User: The target is a DUF309 domain-containing protein from Chloroflexota.

Target sequence: MQLISASEGDTPCCHRPPPPALLKGIEEFNQHAYFECHETLEELWNQERVGRRRHQQSPHRSSLASGCDNLYKGILQVGVGCYHLLRRNYHGATVKLQSGADYLEPFAPVCMKVQVAHLIADARLLRAELVALGPDHFTEVDLALLPQVRLAGSTQEE

Starting minibinder: QRRSAPRFFRRAYEELDELKERLRRVLRRIRRAGGSGASEADLDELISIYFDLRDLAHEVAAFLAQ

Structure prediction before any mutation:
Amino acid sequence: MQLISASEGDTPCCHRPPPPALLKGIEEFNQHAYFECHETLEELWNQERVGRRRHQQSPHRSSLASGCDNLYKGILQVGVGCYHLLRRNYHGATVKLQSGADYLEPFAPVCMKVQVAHLIADARLLRAELVALGPDHFTEVDLALLPQVRLAGSTQEE
Amino acid sequence: QRRSAPRFFRRAYEELDELKERLRRVLRRIRRAGGSGASEADLDELISIYFDLRDLAHEVAAFLAQ
Repeated sequence: MQLISASEGDTPCCHRPPPPALLKGIEEFNQHAYFECHETLEELWNQERVGRRRHQQSPHRSSLASGCDNLYKGILQVGVGCYHLLRRNYHGATVKLQSGADYLEPFAPVCMKVQVAHLIADARLLRAELVALGPDHFTEVDLALLPQVRLAGSTQEE
Repeated sequence: QRRSAPRFFRRAYEELDELKERLRRVLRRIRRAGGSGASEADLDELISIYFDLRDLAHEVAAFLAQ
């Protein structure tokens, strides 16, 4: 594997530039504003779904509108998992971190400049640490393990 | 395509029934506490139910788009 190729055997939408609402949702996520992130990315998902319905009246346009809904869903579900952790809900945290990572799998390693493989790894590490601590001790987890969503081509120290 | 529609909707109905029961339980707790007694835990459960309902709605919409 020589280059990151988000589109190799994957969804065509990963080559799109990230829409502004995705960037807003990522900023909210990285500020631990997980409820706001959920609402921002749900609205983005809904707007694109409505747009796809209109384009499905043209058979040649339907493939262009499909495929990235689960990228948004994966990000917001990881965020919901983190929300539940901060609200001391063990079950919600562990379930949503798992489902979020699962939604993200088809978009690894990079999709719309989002470093998806990194986010999956962060979500799975956090979930594993919560499970290792167990339901009586999970609030002792190191919150430095909260995931960060990173964009490809960004030079940041985290 | 890989899932039949009856099997998918049976599971979706089961999940919805579970969410309805969770909602019924939390509303019963709030009503029993006299309306002014909704706890932080009750509010957290309502938000959790909201998140799960949105996820179910997404799964239904995705299935119908196939």

Reply: Every structure and outcome here is a computed prediction, plausible but unverified by measurement.

User: If the binder carries Ile47Lys and Ser48Phe, would you expect stronger or weaker binding?

Reply: Much weaker, by prediction, and the mutant has no reliable docking position. In the starting design, our incumbent, Ile47 on helix 2 rests against target Phe35 and Tyr83, while Ser48 only grazes target His84 and Asn89. Lysine may bring an unwelcome charge to the aromatic patch, and phenylalanine may crowd its edge.

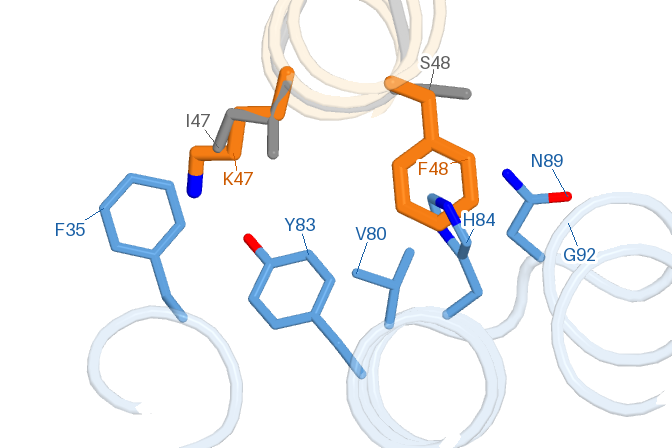
Ile47Lys and Ser48Phe, overlaid on the earlier pose near target Phe35, Tyr83, His84 and Asn89, with old side chains gray, new ones orange and target residues blue. Dashes in these pictures mark polar contacts in a single prediction; the description keeps to bonds found in a majority of the models.

User: Any predicted binding penalty from Tyr50Leu with Glu59Lys?

Reply: Yes, a large one, and the placement becomes uncertain. Binder Tyr50 lies against target Phe35, His38 and Glu39 and hydrogen-bonds to Glu39, while binder Glu59 hydrogen-bonds to target Tyr103. Leucine has neither ring nor hydroxyl, and lysine reverses a charge, so either could be responsible.

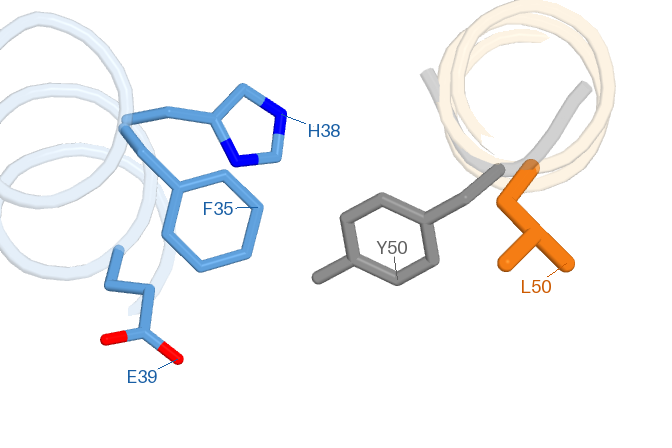
Tyr50Leu beside target Phe35, His38 and Glu39.

User: Does Phe51Leu with Asp55Trp help or hurt?

Reply: It hurts predicted binding badly, leaving no trustworthy pose. Binder Phe51 nestles among target Phe35, His38, Val80 and Tyr83, a pocket that leucine probably underfills. Binder Asp55 forms salt bridges with target Lys73 and Lys96 and a hydrogen bond with Gln77, a polar network poorly suited to a bulky, uncharged tryptophan.

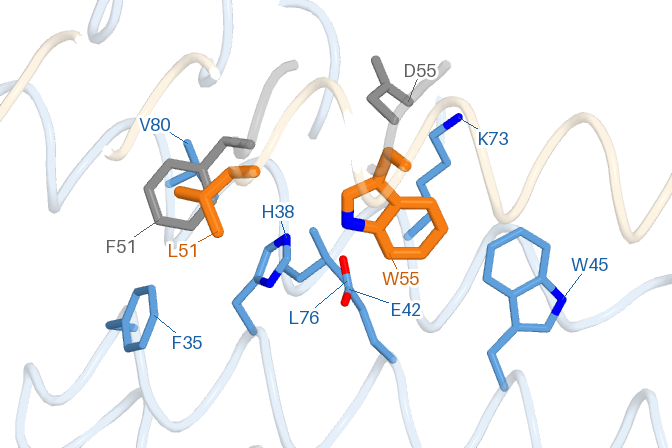
Phe51Leu and Asp55Trp among target Phe35, His38, Trp45, Lys73 and Val80.

User: Say whether Phe9Ala with Leu53Ser raises binding.

Reply: It doesn't; predicted binding is about flat. Neither binder position, 9 on helix 1 or 53 on helix 2, keeps a steady contact with the target before or after, which probably explains the tolerance. The incumbent stays.

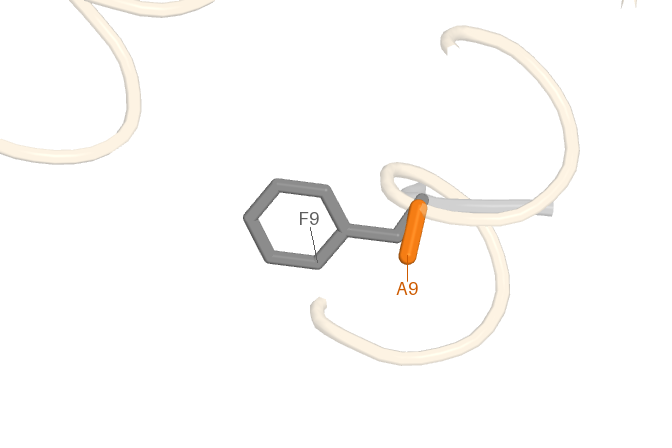
Phe9Ala, with no target residue near enough to draw.

User: Rate Ile47Met with Asp52Gln as a change to binding.

Reply: Very harmful, most likely, with no dependable bound arrangement. Glutamine cannot keep binder Asp52's salt bridge to target Lys96. Methionine is hydrophobic, but its flexible chain may fit target Phe35 and Tyr83 less snugly than branched isoleucine. The pair doesn't reveal which matters more.

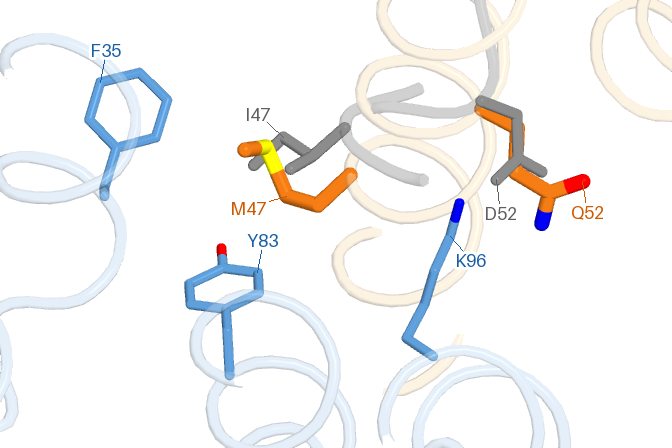
Ile47Met and Asp52Gln with target Phe35, Tyr83 and Lys96.

User: With Phe51Tyr and Arg54Met, would you call the result a stronger or weaker binder?

Reply: Far weaker, as modelled. Binder Tyr51 keeps phenylalanine's neighbours, and Met54 still leans on target His38 and Glu42, but arginine's salt bridge to Glu42 is gone. That loss is a plausible cause, though placing a hydroxyl in the largely hydrophobic pocket could also be costly.

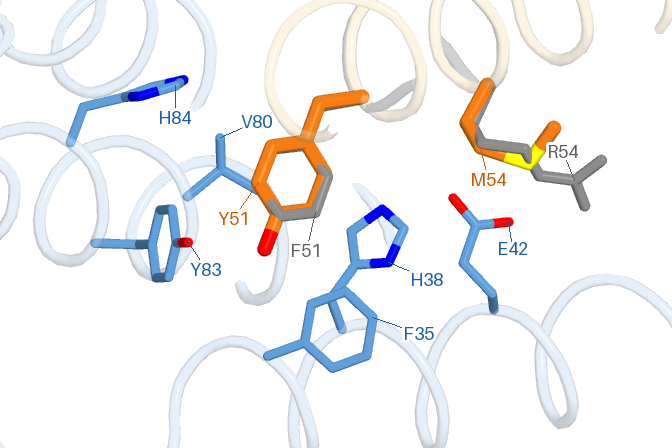
Phe51Tyr and Arg54Met near target Phe35, His38, Glu42, Val80 and Tyr83.

User: Is a binding penalty expected from Glu40Asp with Tyr50Trp?

Reply: Yes, a heavy one is predicted. Binder Glu40 forms a salt bridge with target Arg87, which the shorter aspartate apparently cannot reach. Binder Trp50 still touches target Phe35 and hydrogen-bonds to Glu39, but no longer packs against His38 or Glu39, suggesting the larger ring sits less well.

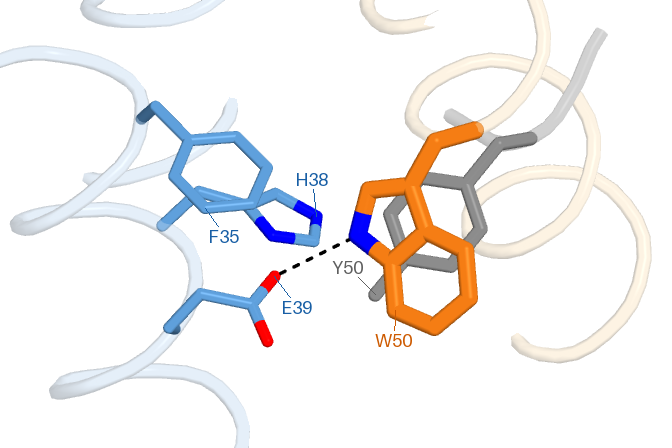
Tyr50Trp beside target Phe35, His38 and Glu39.

User: Does Phe51Met with Ala61Leu help or hurt?

Reply: It hurts greatly in the prediction, and the mutant finds no convincing pose. Methionine removes the flat ring that binder Phe51 sets against target Phe35, His38, Val80 and Tyr83. Leucine enlarges binder Ala61, which touches target Trp45. Every mutant that alters Phe51 has so far fared poorly, making that edit the likelier suspect.

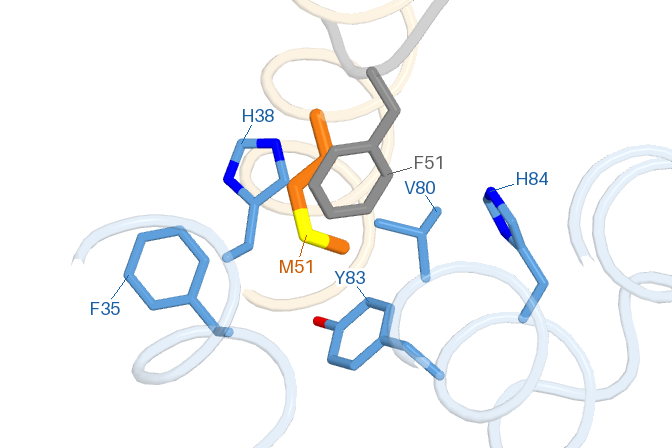
Phe51Met among target Phe35, His38, Val80, Tyr83 and His84.

User: Say whether Tyr50Leu with Asp55Asn raises binding.

Reply: It doesn't; it lowers predicted binding sharply, and the docking is unresolved. Binder position 50 again loses the hydroxyl that bonds to target Glu39. Asparagine keeps Asp55's size but lacks the charge that pairs with target Lys73 and Lys96. Both edits remove polar interactions, so neither can be singled out.

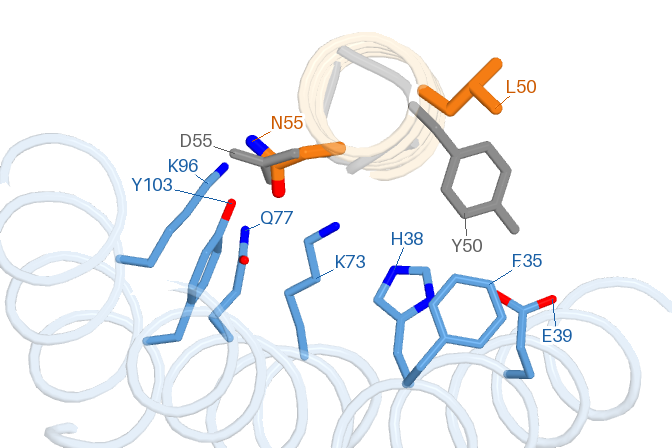
Tyr50Leu and Asp55Asn, overlaid on the earlier pose near target Phe35, Glu39, Lys73, Gln77 and Lys96.

User: How would you rate Ala61Leu with Ala65Asp?

Reply: Beneficial to binding, most likely, and this mutant becomes the incumbent. Binder Leu61 keeps alanine's contact with target Trp45 and also reaches Arg49. Ala65 had no steady partner, whereas Asp65 lies against target Arg49 and Arg53 and forms salt bridges with both. Binder His58 also gains a hydrogen bond to target Lys73.

Together the edits seem to extend the interface toward the end of helix 2. Leucine's fit here also points to Phe51Met as the trouble in the earlier pairing.

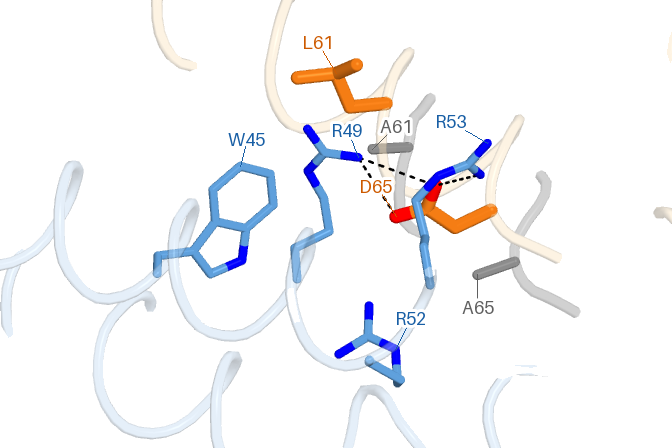
Ala61Leu and Ala65Asp beside target Trp45, Arg49 and Arg53.

User: If Glu40Lys and Asp52Tyr are added, is the binder stronger or weaker?

Reply: Predicted to be much weaker than the new incumbent, with no credible placement. Binder Glu40 and Asp52 pair with target Arg87 and Lys96 respectively. Lysine would face a like charge and tyrosine is neutral, so both salt bridges are forfeited.

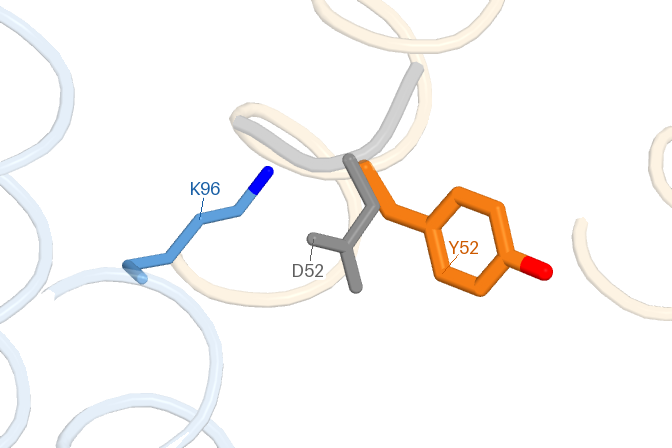
Asp52Tyr beside target Lys96.

User: Any binding penalty from Glu18Arg with His58Met?

Reply: None; the prediction is a bonus, and both edits enter the incumbent. Binder His58 packs against target Glu42, Trp45 and Lys73, hydrogen-bonding to the two charged residues. Met58 gives up those bonds but keeps all three neighbours, and may mould better to the tryptophan ring and the side chains' carbon stems. Binder position 18, on helix 1, has no lasting target contact either way, though an indirect contribution remains possible.

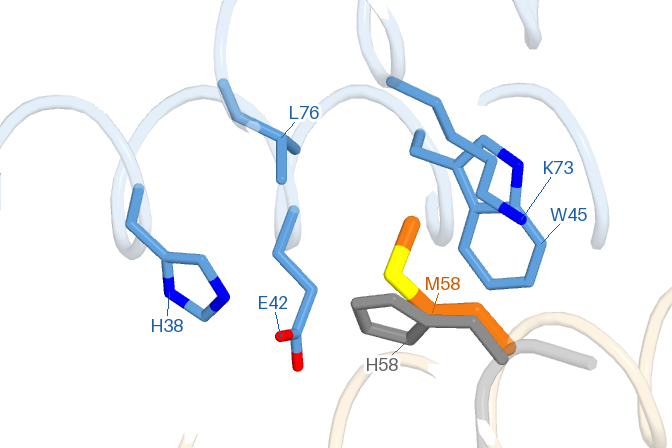
His58Met among target Glu42, Trp45, Lys73 and Leu76.

User: Does Glu40Tyr with Met58Leu help or hurt?

Reply: It hurts, according to the prediction. Binder Tyr40 loses glutamate's salt bridge to target Arg87 and finds no replacement. Leu58 touches the same target residues as methionine, Glu42, Trp45 and Lys73. The lost bridge is the visible explanation, although leucine's branching might also matter.

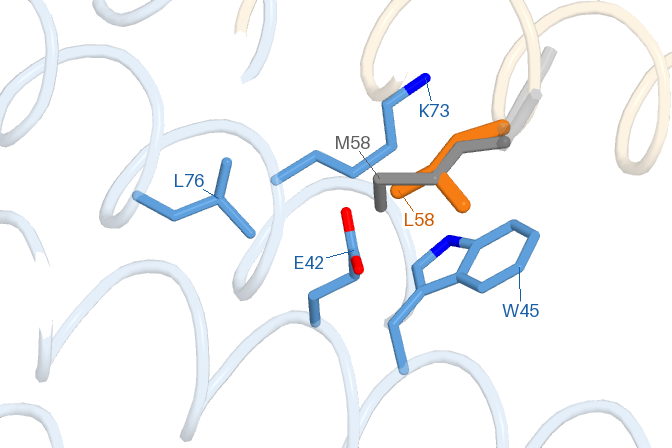
Met58Leu among target Glu42, Trp45, Lys73 and Leu76.

User: Say whether Asp44Asn with Glu59Asp raises binding.

Reply: It doesn't; computed binding is roughly level, so the incumbent stands. Binder Asn44 trades aspartate's salt bridge with target Arg87 for hydrogen bonds to that residue, including its backbone. Binder Asp59 swaps glutamate's hydrogen bond to target Tyr103 for a salt bridge to Lys73. Binder Ile47 and Phe51 also pick up target Arg87 and His84 respectively. The exchanges appear to balance.

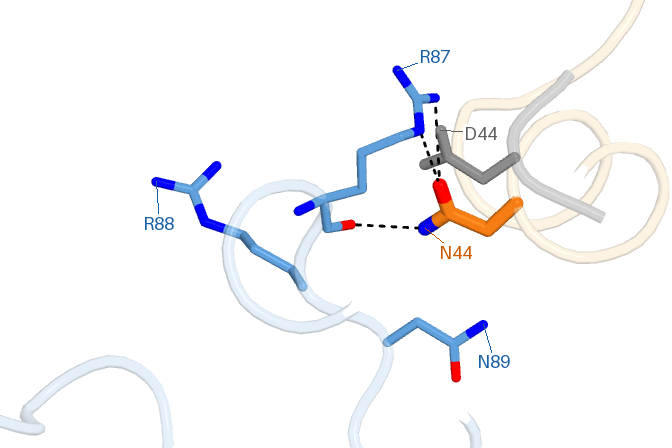
Asp44Asn beside target Arg87, Arg88 and Asn89.

User: Rate Tyr50Glu with Leu61Phe as a modification to binding.

Reply: Severely harmful, most likely, and no pose can be trusted. Binder Tyr50 covers target Phe35 and bonds to Glu39, so glutamate removes the ring and probably repels its former partner. Phenylalanine may also be too bulky where binder Leu61 meets target Trp45 and Arg49.

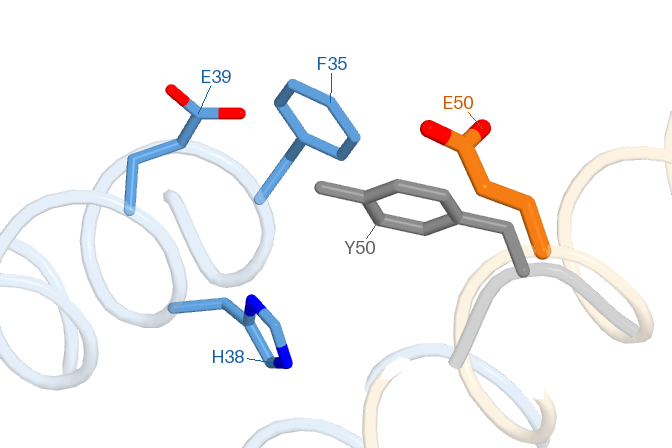
Tyr50Glu beside target Phe35, His38 and Glu39.

User: Would Asp44Glu with Gln66Tyr make a stronger or weaker binder?

Reply: Neither; predicted binding is comparable to before, and the edits aren't kept. The longer binder Glu44 retains the salt bridge to target Arg87 and adds packing and hydrogen bonds with His84 and Asn89, while binder Phe51 also reaches His84. Position 66, the binder's last, stays unengaged. Why the added contacts bring no gain is unclear.

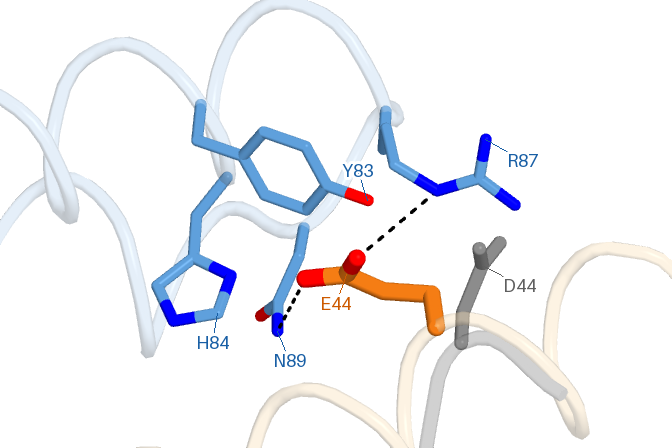
Asp44Glu among target Tyr83, His84, Arg87 and Asn89.

User: Any penalty from Arg3Met with Asp44Asn?

Reply: None predicted, and no bonus either, so the incumbent holds. Binder position 3, in a loop, has no steady target contact in either form. Asn44 again hydrogen-bonds to target Arg87 in place of the salt bridge, and here touches Asn89. Elsewhere, binder Ile47 reaches target Arg87, binder Glu59 pairs with target Lys73, and binder Arg54 stops packing against target Glu42. Charge at position 44 seems optional.

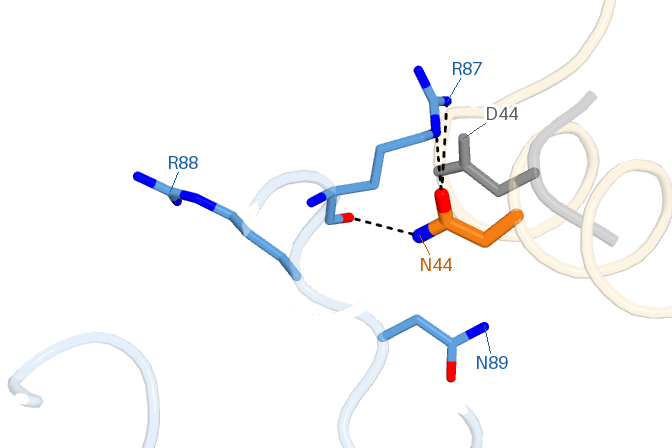
Asp44Asn near target Arg87, Arg88 and Asn89.

User: Does Glu59Tyr with Asp65Glu help or hurt?

Reply: It hurts modelled binding. Binder Tyr59 loses glutamate's hydrogen bond to target Tyr103 and merely brushes Lys73, without the salt bridge that aspartate makes there. Binder Glu65 keeps both bridges to target Arg49 and Arg53. That points toward position 59, though the extra length at 65 could contribute.

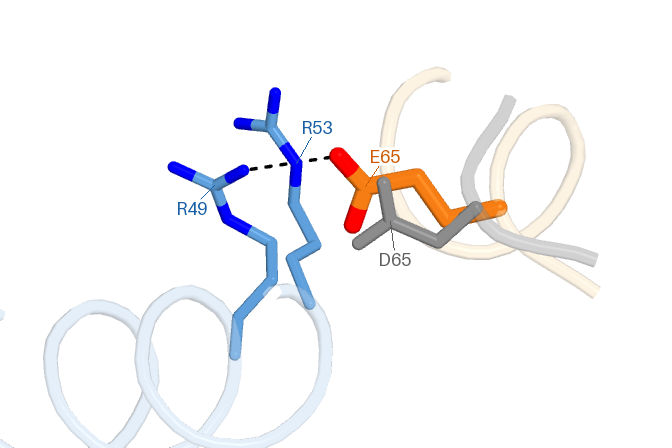
Asp65Glu beside target Arg49 and Arg53.

User: Say whether Asp52Glu with Asp65Trp raises binding.

Reply: It doesn't; predicted binding falls. Binder Glu52 preserves the salt bridge to target Lys96, but Trp65 only rests on target Arg53, giving up both of aspartate's bridges. Binder Leu61 also loses target Arg49. A new bridge from binder Glu59 to target Lys73 apparently cannot make up for the weakened grip on the arginines.

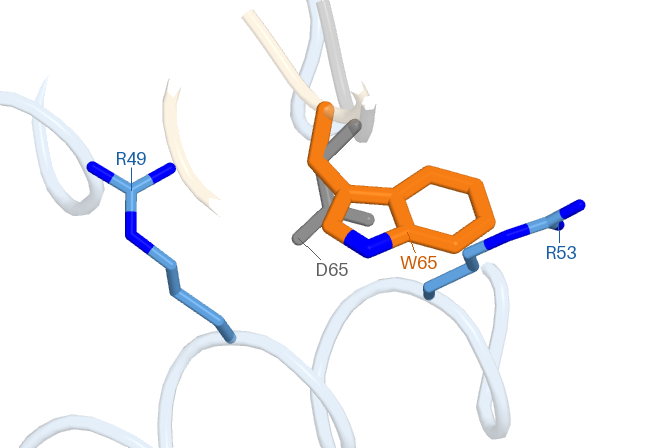
Asp65Trp beside target Arg49 and Arg53.

User: Which design comes out best overall?

Reply: The incumbent carrying Glu18Arg, His58Met, Ala61Leu and Ala65Asp. It is predicted to bind far better than the starting design, with a confidently modelled interface.

Final sequence: QRRSAPRFFRRAYEELDRLKERLRRVLRRIRRAGGSGASEADLDELISIYFDLRDLAMEVLAFLDQ

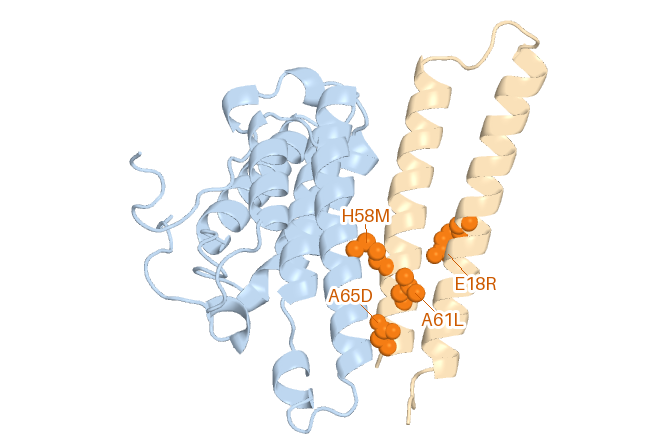
The whole final complex, with the target pale blue, the binder pale orange and side chains that differ from the start as orange spheres.

User: What does this target want from a binder?

Reply: The predictions favor one helix with an aromatic centre, flanked by complementary charges. At that centre, binder Phe51 fills the pocket of target Phe35, His38, Val80 and Tyr83. Binder Tyr50 offers a ring to target Phe35 and a hydroxyl to Glu39, and binder Ile47 rests on target Tyr83. Every mutant altering these positions fares much worse, though always alongside another edit.

Around it, they favor binder acids facing the target's basic residues: Glu40 toward Arg87, Asp52 toward Lys96, Asp55 toward Lys73 and Gln77, and Asp65 toward Arg49 and Arg53. Binder Arg54 supplies the opposite charge for target Glu42. Position 59 suits glutamate or aspartate, while 44 accepts either acid or asparagine. Near target Trp45, medium-sized hydrophobic side chains are favored, with methionine at binder position 58 and leucine at 61.

The predictions argue against reshaping the aromatic centre, shortening Glu40, and replacing the other salt-bridging residues, apart from Asp44, with neutral or oppositely charged side chains, including large aromatics.